# Antibody substitutions against an S4 domain protein

The target is an RNA-binding S4 domain-containing protein from Verrucomicrobiota, or possibly one domain of it. The site is mostly strands and loops, with small hydrophobic patches among charged side chains.

Target sequence: MSDSTRADKWLWATRFFKTRGIAADICMTGKLTRNGHPLKPASPVQPGDLLEIPFVEGPGLRRVAVKAVIEKRVGAPEAQACYEDLTEPTVYEELKQWQIARQEAAGGRPTKKDRRQIDRIHGFWD

The binder is an antibody Fv, starting from: VH: QITLKESGPTLVKPTQTLTLTCTFSGFSLSKPGDDVSWIRQPPGKALEWLALIWWNDNTVNNPSLKSRLTVTKDTSKNQVVLTMTNMDPVDTATYYCARSNSVFLLGYWGQGTLVTVSS VL: DIQMTQSPSSLSTSVGDRVTITCRASQGIYNHLAWYQQKPGKAPKLLIYESSKLHSGVASRFSGSGSGTDFTFTISSLQPEDVATYFCQQLMSRGSTFGQGTKLEIK

Predicted starting complex, target first:
Amino acid sequence: MSDSTRADKWLWATRFFKTRGIAADICMTGKLTRNGHPLKPASPVQPGDLLEIPFVEGPGLRRVAVKAVIEKRVGAPEAQACYEDLTEPTVYEELKQWQIARQEAAGGRPTKKDRRQIDRIHGFWD
Amino acid sequence: QITLKESGPTLVKPTQTLTLTCTFSGFSLSKPGDDVSWIRQPPGKALEWLALIWWNDNTVNNPSLKSRLTVTKDTSKNQVVLTMTNMDPVDTATYYCARSNSVFLLGYWGQGTLVTVSS
Amino acid sequence: DIQMTQSPSSLSTSVGDRVTITCRASQGIYNHLAWYQQKPGKAPKLLIYESSKLHSGVASRFSGSGSGTDFTFTISSLQPEDVATYFCQQLMSRGSTFGQGTKLEIK
């Protein structure tokens, strides 16, 4: 297999993001880092890289070590074999609590997910 | 229950190739998440991470030494082999093999073997 | 390429004293820092990970704190068996790097 691939492709292939476009958008925020440095969508990813991966919405960063490079989207078990999840469990719990609090503040209304939902909540909180 | 032990020559001449073997027990380096790292420590100096090999034969080498290092494994013998070319007196160090609790976080260490590089 | 600088390089103090060792990273590493103890002639032993979390079986007199670039390791009451060299390690980047160590002795 290839020694490296594009960050947007890898993040999509390993199921961190639903689409390659979302992965590229998150890279462009400057919040996704490789070995302590911001990535661009085309930045290479290789085994041993340590990534800090934000969520589409909400606080916290996932932390992973790249174990294998893949370029096609695979099922969850195969995707999970390509990295080691180093994220502290409290990160996931804090995200869950944030999501619950946001849902309660929005009155439980159904929402279109993603960053656009955050923009509406900012208006309500102000 | 997890143990690791380094073996190989203790004296090497400049320009020679060092080959060290890590023999381990308590895991088989055959399942996702299994890894072995090599670390060295010159006398009185900081630890330096050298290389890592995973169960799937993927490897990571320290970029400052990348072209000099080769790590291979023999799962049936519970062994990992470090090969380091073109040895120099500055490479004199205690060499350790280790297994991580999580990638690069090293909770299980061998006793180490001192390798001296001199004519 | 993340450099770790420890201070002091050596320290001599008395049993029962509070010991403080610091580690500074050349760039932000969040809380991705570990502390190791290495007794003379022995391999390192992991004490603390993620800046402040005690590894299993480690005595409660050991603690760590800090985030970003500045980190502190503390022994609340020095014991004779704590004579060792202590190292920090950043786990922010591929391959990680270690501090140069702090040698701790008893007067």

All structures and binding outcomes here come from computational prediction, and none has been measured. Antibody residues carry H: for the heavy chain or L: for the light chain, while target residues have no prefix. Numbering is sequential along each chain. Each mutant is built on and compared with the baseline, the best design so far.

## CDR-H1 and the light-chain loops

The first mutant combines G to Y at position H:33 with H to Q at position L:32. The glycine only grazes K67, while the histidine lies against R63 and hydrogen bonds to both it and E52. In the model, this variant looks like a far worse binder than the baseline. It has no reliable placement on the target, and either substitution could be responsible.

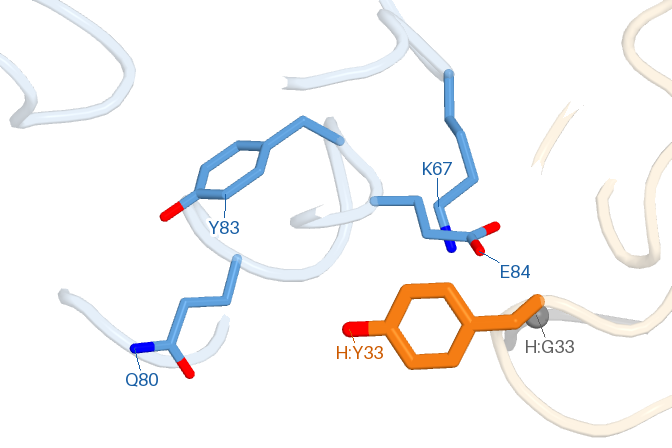
G to Y at H:33, overlaid on the baseline pose near K67, Q80, Y83 and E84, with the old side chain gray, the new one orange and target residues blue. Here and below, any dashes link polar atoms that lie close in one sampled model; the discussion ignores those that don't recur across predictions.

Next come D to G at position H:34 and S to G at position L:93. The aspartate has no consistent target contact, and the serine rests on N35. Predicted binding resembles that of the baseline, so neither is kept. L:G93 brushes N35, G48 and L50, and the contacts gained and lost elsewhere may simply balance.

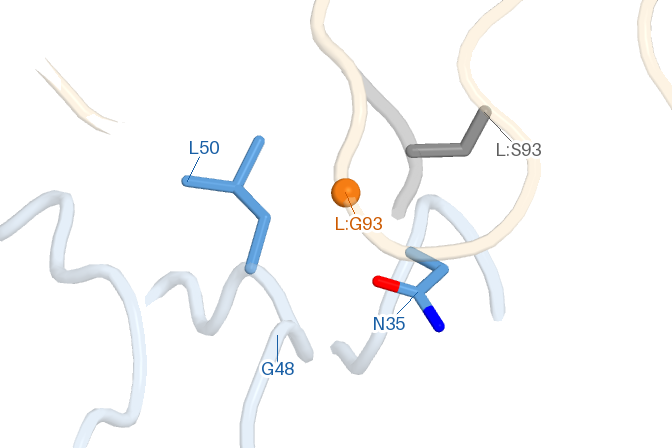
S to G at L:93, with N35, G48 and L50.

Now take H to K at position L:32 alone, replacing the ring that bonds to E52 and R63. The predicted effect on binding: probable impairment, and a large one. No convincing complex emerges. Lysine could in principle pair with E52, but it likely puts a positive charge beside R63 while giving up the ring's packing.

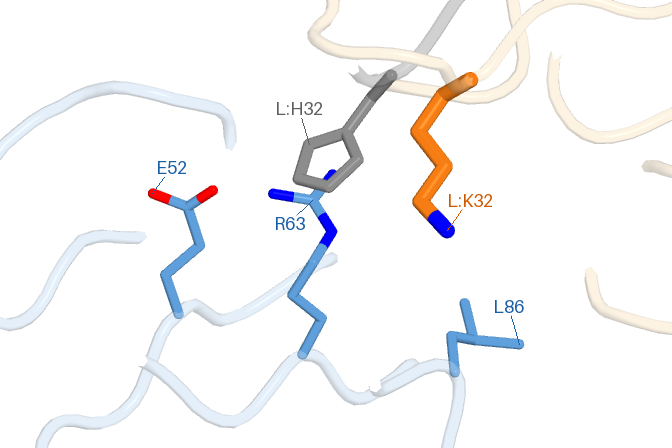
H to K at L:32, with E52, R63 and L86.

## CDR-H2 beside K67

W to F at position H:54 shrinks an aromatic side chain that sits against P47 and K67. Think of this as a predicted upgrade to binding, and the new baseline. H:F54 still leans on K67 but adds no contact that explains the gain. A single ring may just fit this spot more comfortably.

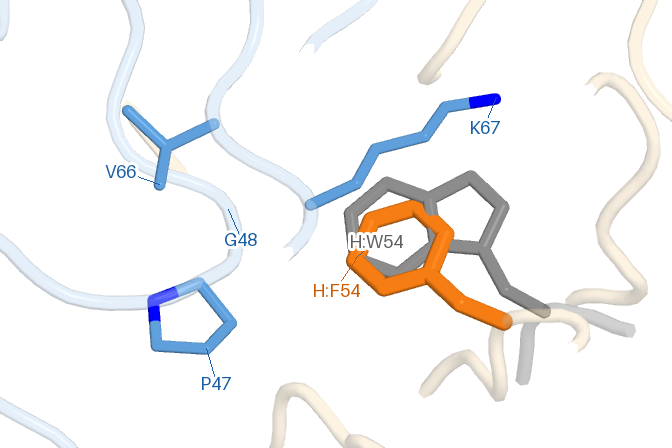
W to F at H:54, with P47, G48, V66 and K67.

The next mutant pairs W to Y at position H:55 with T to K at position H:59. The tryptophan skims A81, and the threonine has no regular partner on the target. By prediction, the pair probably improves binding, and both carry forward. H:Y55 hydrogen bonds to the A81 backbone, while H:K59 makes no lasting contact. Elsewhere, the H:P32 backbone bonds to K67 and L:Y30 settles against L61. Tyrosine's polar tip is a plausible source of the gain, though it is not tested alone.

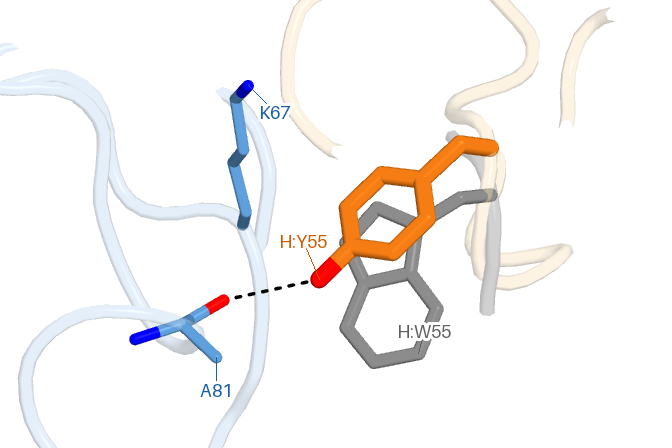
W to Y at H:55, with K67 and A81.

## The light chain over G36 and E52

M to V at position L:92 changes the CDR-L3 residue lying on G36. This variant looks like a much worse binder than the baseline in the prediction, which finds no dependable binding orientation. Glycine offers no side chain to meet halfway, so short, β-branched valine may lack the reach that methionine has.

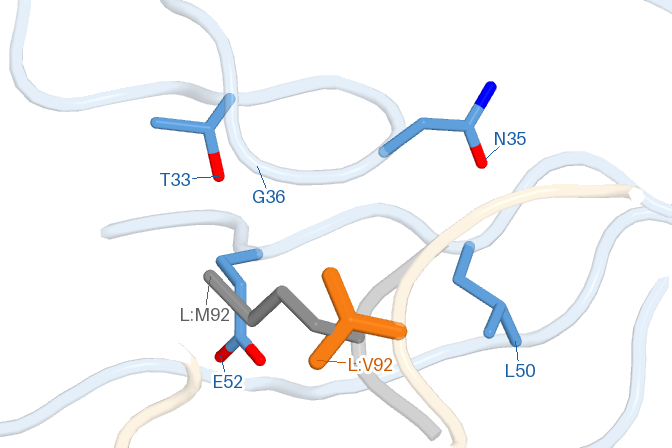
M to V at L:92, overlaid on the baseline pose near T33, N35, G36, L50 and E52.

Three substitutions then come together: D to G at position H:34, K back to T at position H:59, and Y to R at position L:30. Neither heavy-chain residue steadily engages the target, while the tyrosine covers E52 and L61. Computed binding surpasses that of the baseline, and all three are adopted.

L:R30 stays against E52 and forms a salt bridge with it, while H:G34 and H:T59 make no steady contact. H:D35 gains a salt bridge to K67 but also sits near the like-charged E84, and H:Y55 now rests on K67. Hydrogen bonds are lost from H:P32 to K67, L:Q27 to G36 and L:H32 to E52. Charge pairing with E52 is an attractive explanation, but the heavy-chain substitutions may contribute too.

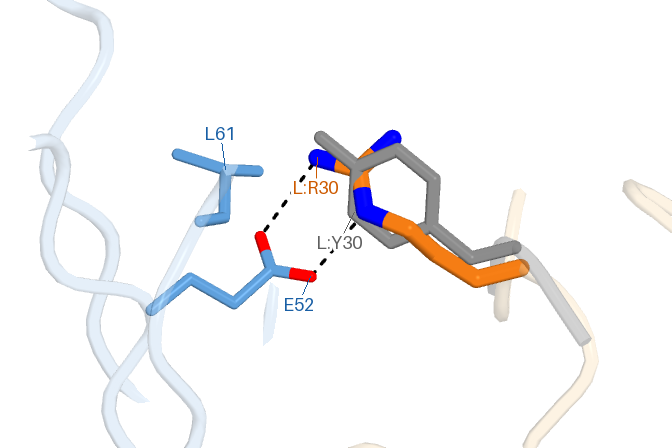
Y to R at L:30, with E52 and L61.

M to S at position L:92 puts a small polar group in place of the methionine covering G36. The forecast for binding: probable impairment, by a wide margin. Serine makes only glancing contact with N35, G36 and L50. Together with the valine result, this suggests a need for a longer nonpolar side chain.

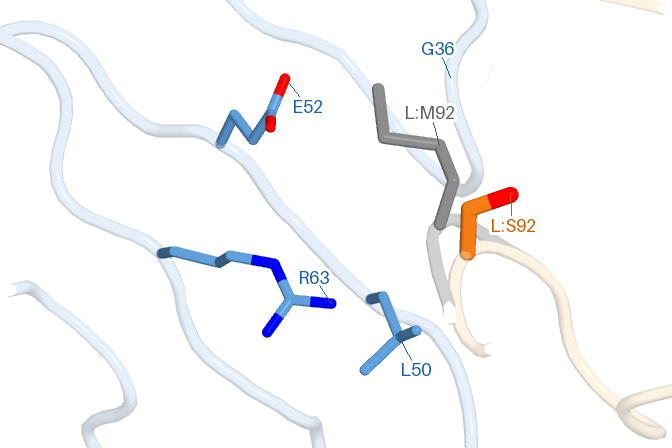
M to S at L:92, with G36, L50, E52 and R63.

## The heavy chain around P47 and K67

F to Y at position H:54 adds a hydroxyl to a ring that now contacts P47, G48 and K67. Think of it as neutral for predicted binding, so phenylalanine stays. Tyrosine hydrogen bonds to the V66 backbone and lies against V66 and K67. The new bond may only repay the cost of desolvating the hydroxyl and leaving P47 and G48.

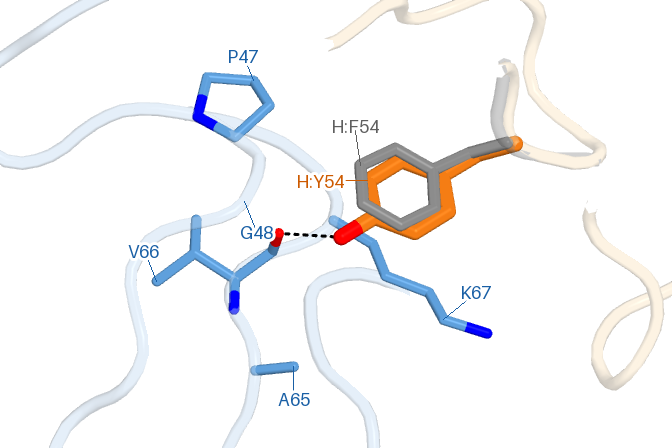
F to Y at H:54, with P47, G48, A65, V66 and K67.

Another mutant joins D to F at position H:35 with V to N at position H:60. The aspartate pairs with K67 close to E84, and the valine sits on P47. The model says this probably impairs binding severely, and it cannot place the antibody with confidence. Losing the salt bridge, adding bulk or making a nonpolar contact polar could each be to blame.

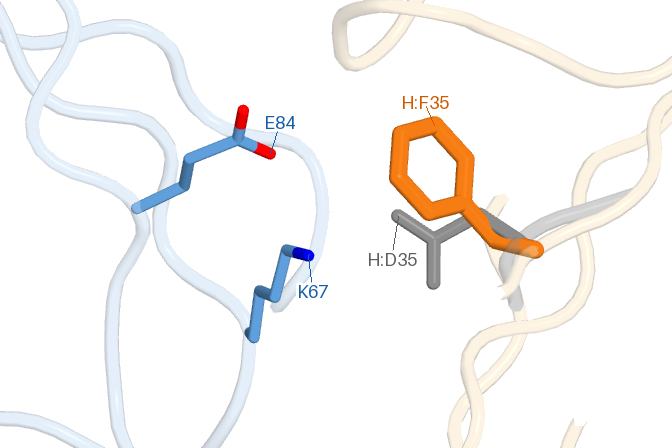
D to F at H:35, overlaid on the baseline pose near K67 and E84.

## Around R63 and CDR-H3

Consider H to L at position L:32 with M to L at position L:92. The histidine packs against and hydrogen bonds to R63, and the methionine covers G36. This variant looks like a worse binder than the baseline in the model. Both leucines preserve the packing, but the side-chain bond to R63 is gone. That loss may explain the drop, although a cost at L:92 cannot be excluded.

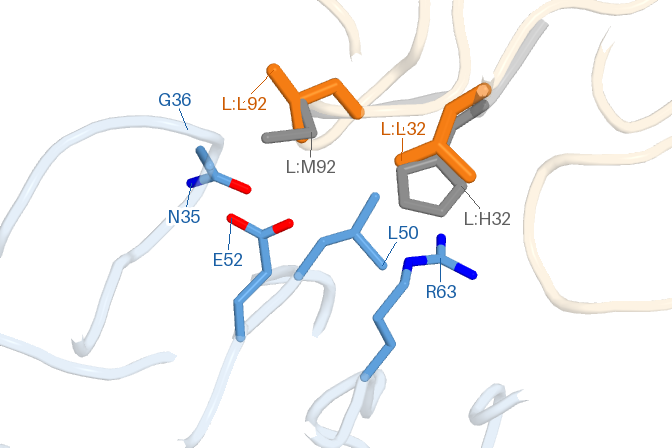
M to L at L:92 and H to L at L:32, with N35, G36, L50, E52 and R63.

H to L at position L:32 appears again, with R to L at position L:30 and S to R at position H:102. In the baseline, the histidine holds R63, the arginine pairs with E52, and the serine just reaches E84 and L86. Predicted binding trails far behind that of the baseline, with no trustworthy complex to inspect. Removing two neighboring polar interactions is a likely cost, and the bulky arginine may also crowd CDR-H3.

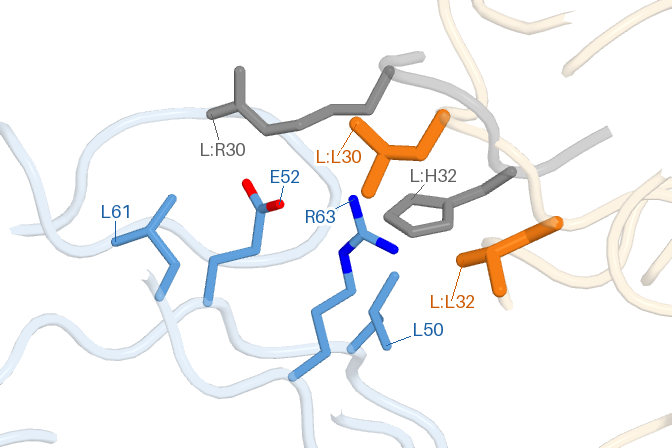
H to L at L:32 and R to L at L:30, with L50, E52, L61 and R63.

A different combination has D to S at position H:35, H to L at position L:32 and S to G at position L:93. The outgoing residues engage K67, R63 and N35, respectively. The expected effect on binding: probable impairment, and a severe one. The antibody shifts, H:S35 has no steady contact, and L:L32 and L:G93 only brush the target. H:F54 and H:N58 come off P47, and H:F104 leaves L50. Weakening polar anchors on both chains at once may let the whole interface slip.

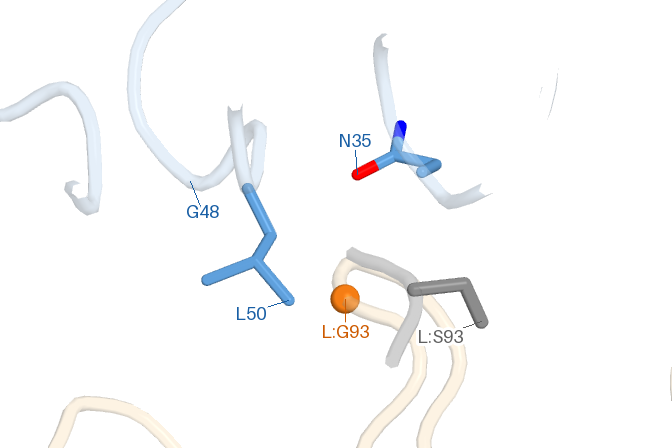
S to G at L:93, with N35, G48 and L50.

S to T at position H:102 adds a methyl group to the serine that grazes E84 and L86. Think of this as a neutral substitution for modelled binding, leaving the baseline unchanged. Threonine does settle against L86, but the extra contact is apparently too small to matter.

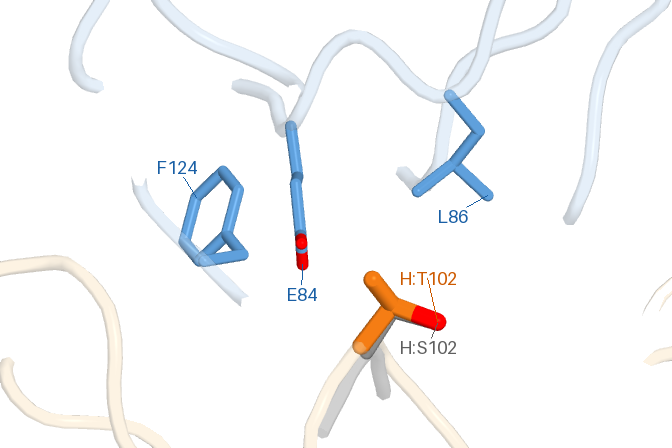
S to T at H:102, with E84, L86 and F124.

## What this surface asks of a binder

The best design overall carries D to G at H:34, W to F at H:54, W to Y at H:55 and Y to R at L:30. It is predicted to bind far better than the start, with a confidently modelled interface.

Its sequence: VH: QITLKESGPTLVKPTQTLTLTCTFSGFSLSKPGGDVSWIRQPPGKALEWLALIFYNDNTVNNPSLKSRLTVTKDTSKNQVVLTMTNMDPVDTATYYCARSNSVFLLGYWGQGTLVTVSS VL: DIQMTQSPSSLSTSVGDRVTITCRASQGIRNHLAWYQQKPGKAPKLLIYESSKLHSGVASRFSGSGSGTDFTFTISSLQPEDVATYFCQQLMSRGSTFGQGTKLEIK

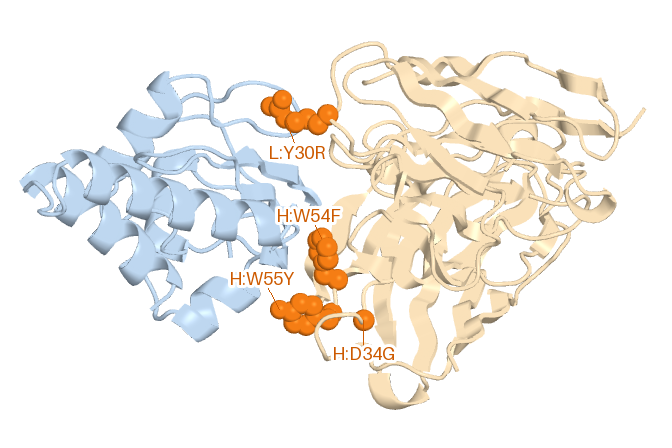
The whole final complex, with the target pale blue, the binder pale orange and side chains that differ from the start as orange spheres.

On the heavy chain, the predictions favor a single aromatic ring at H:54, either phenylalanine or tyrosine. The preferred design also has tyrosine at H:55 bonding to the A81 backbone and aspartate at H:35 pairing with K67, though neither is tested in isolation.

On the light chain, they favor histidine at L:32 against R63, methionine at L:92 over G36 and, as part of a combination, arginine at L:30 opposite E52. L:R94 grips N35 and the stretch from Q46 to D49, L:K53 pairs with E88, and H:V103 and H:F104 supply nonpolar packing, but these positions are never varied.

The predictions argue against lysine at L:32, short side chains at L:92, and combinations that strip away the polar partners of E52, R63 or K67. An extra contact alone, as with tyrosine at H:54 or threonine at H:102, need not improve predicted binding.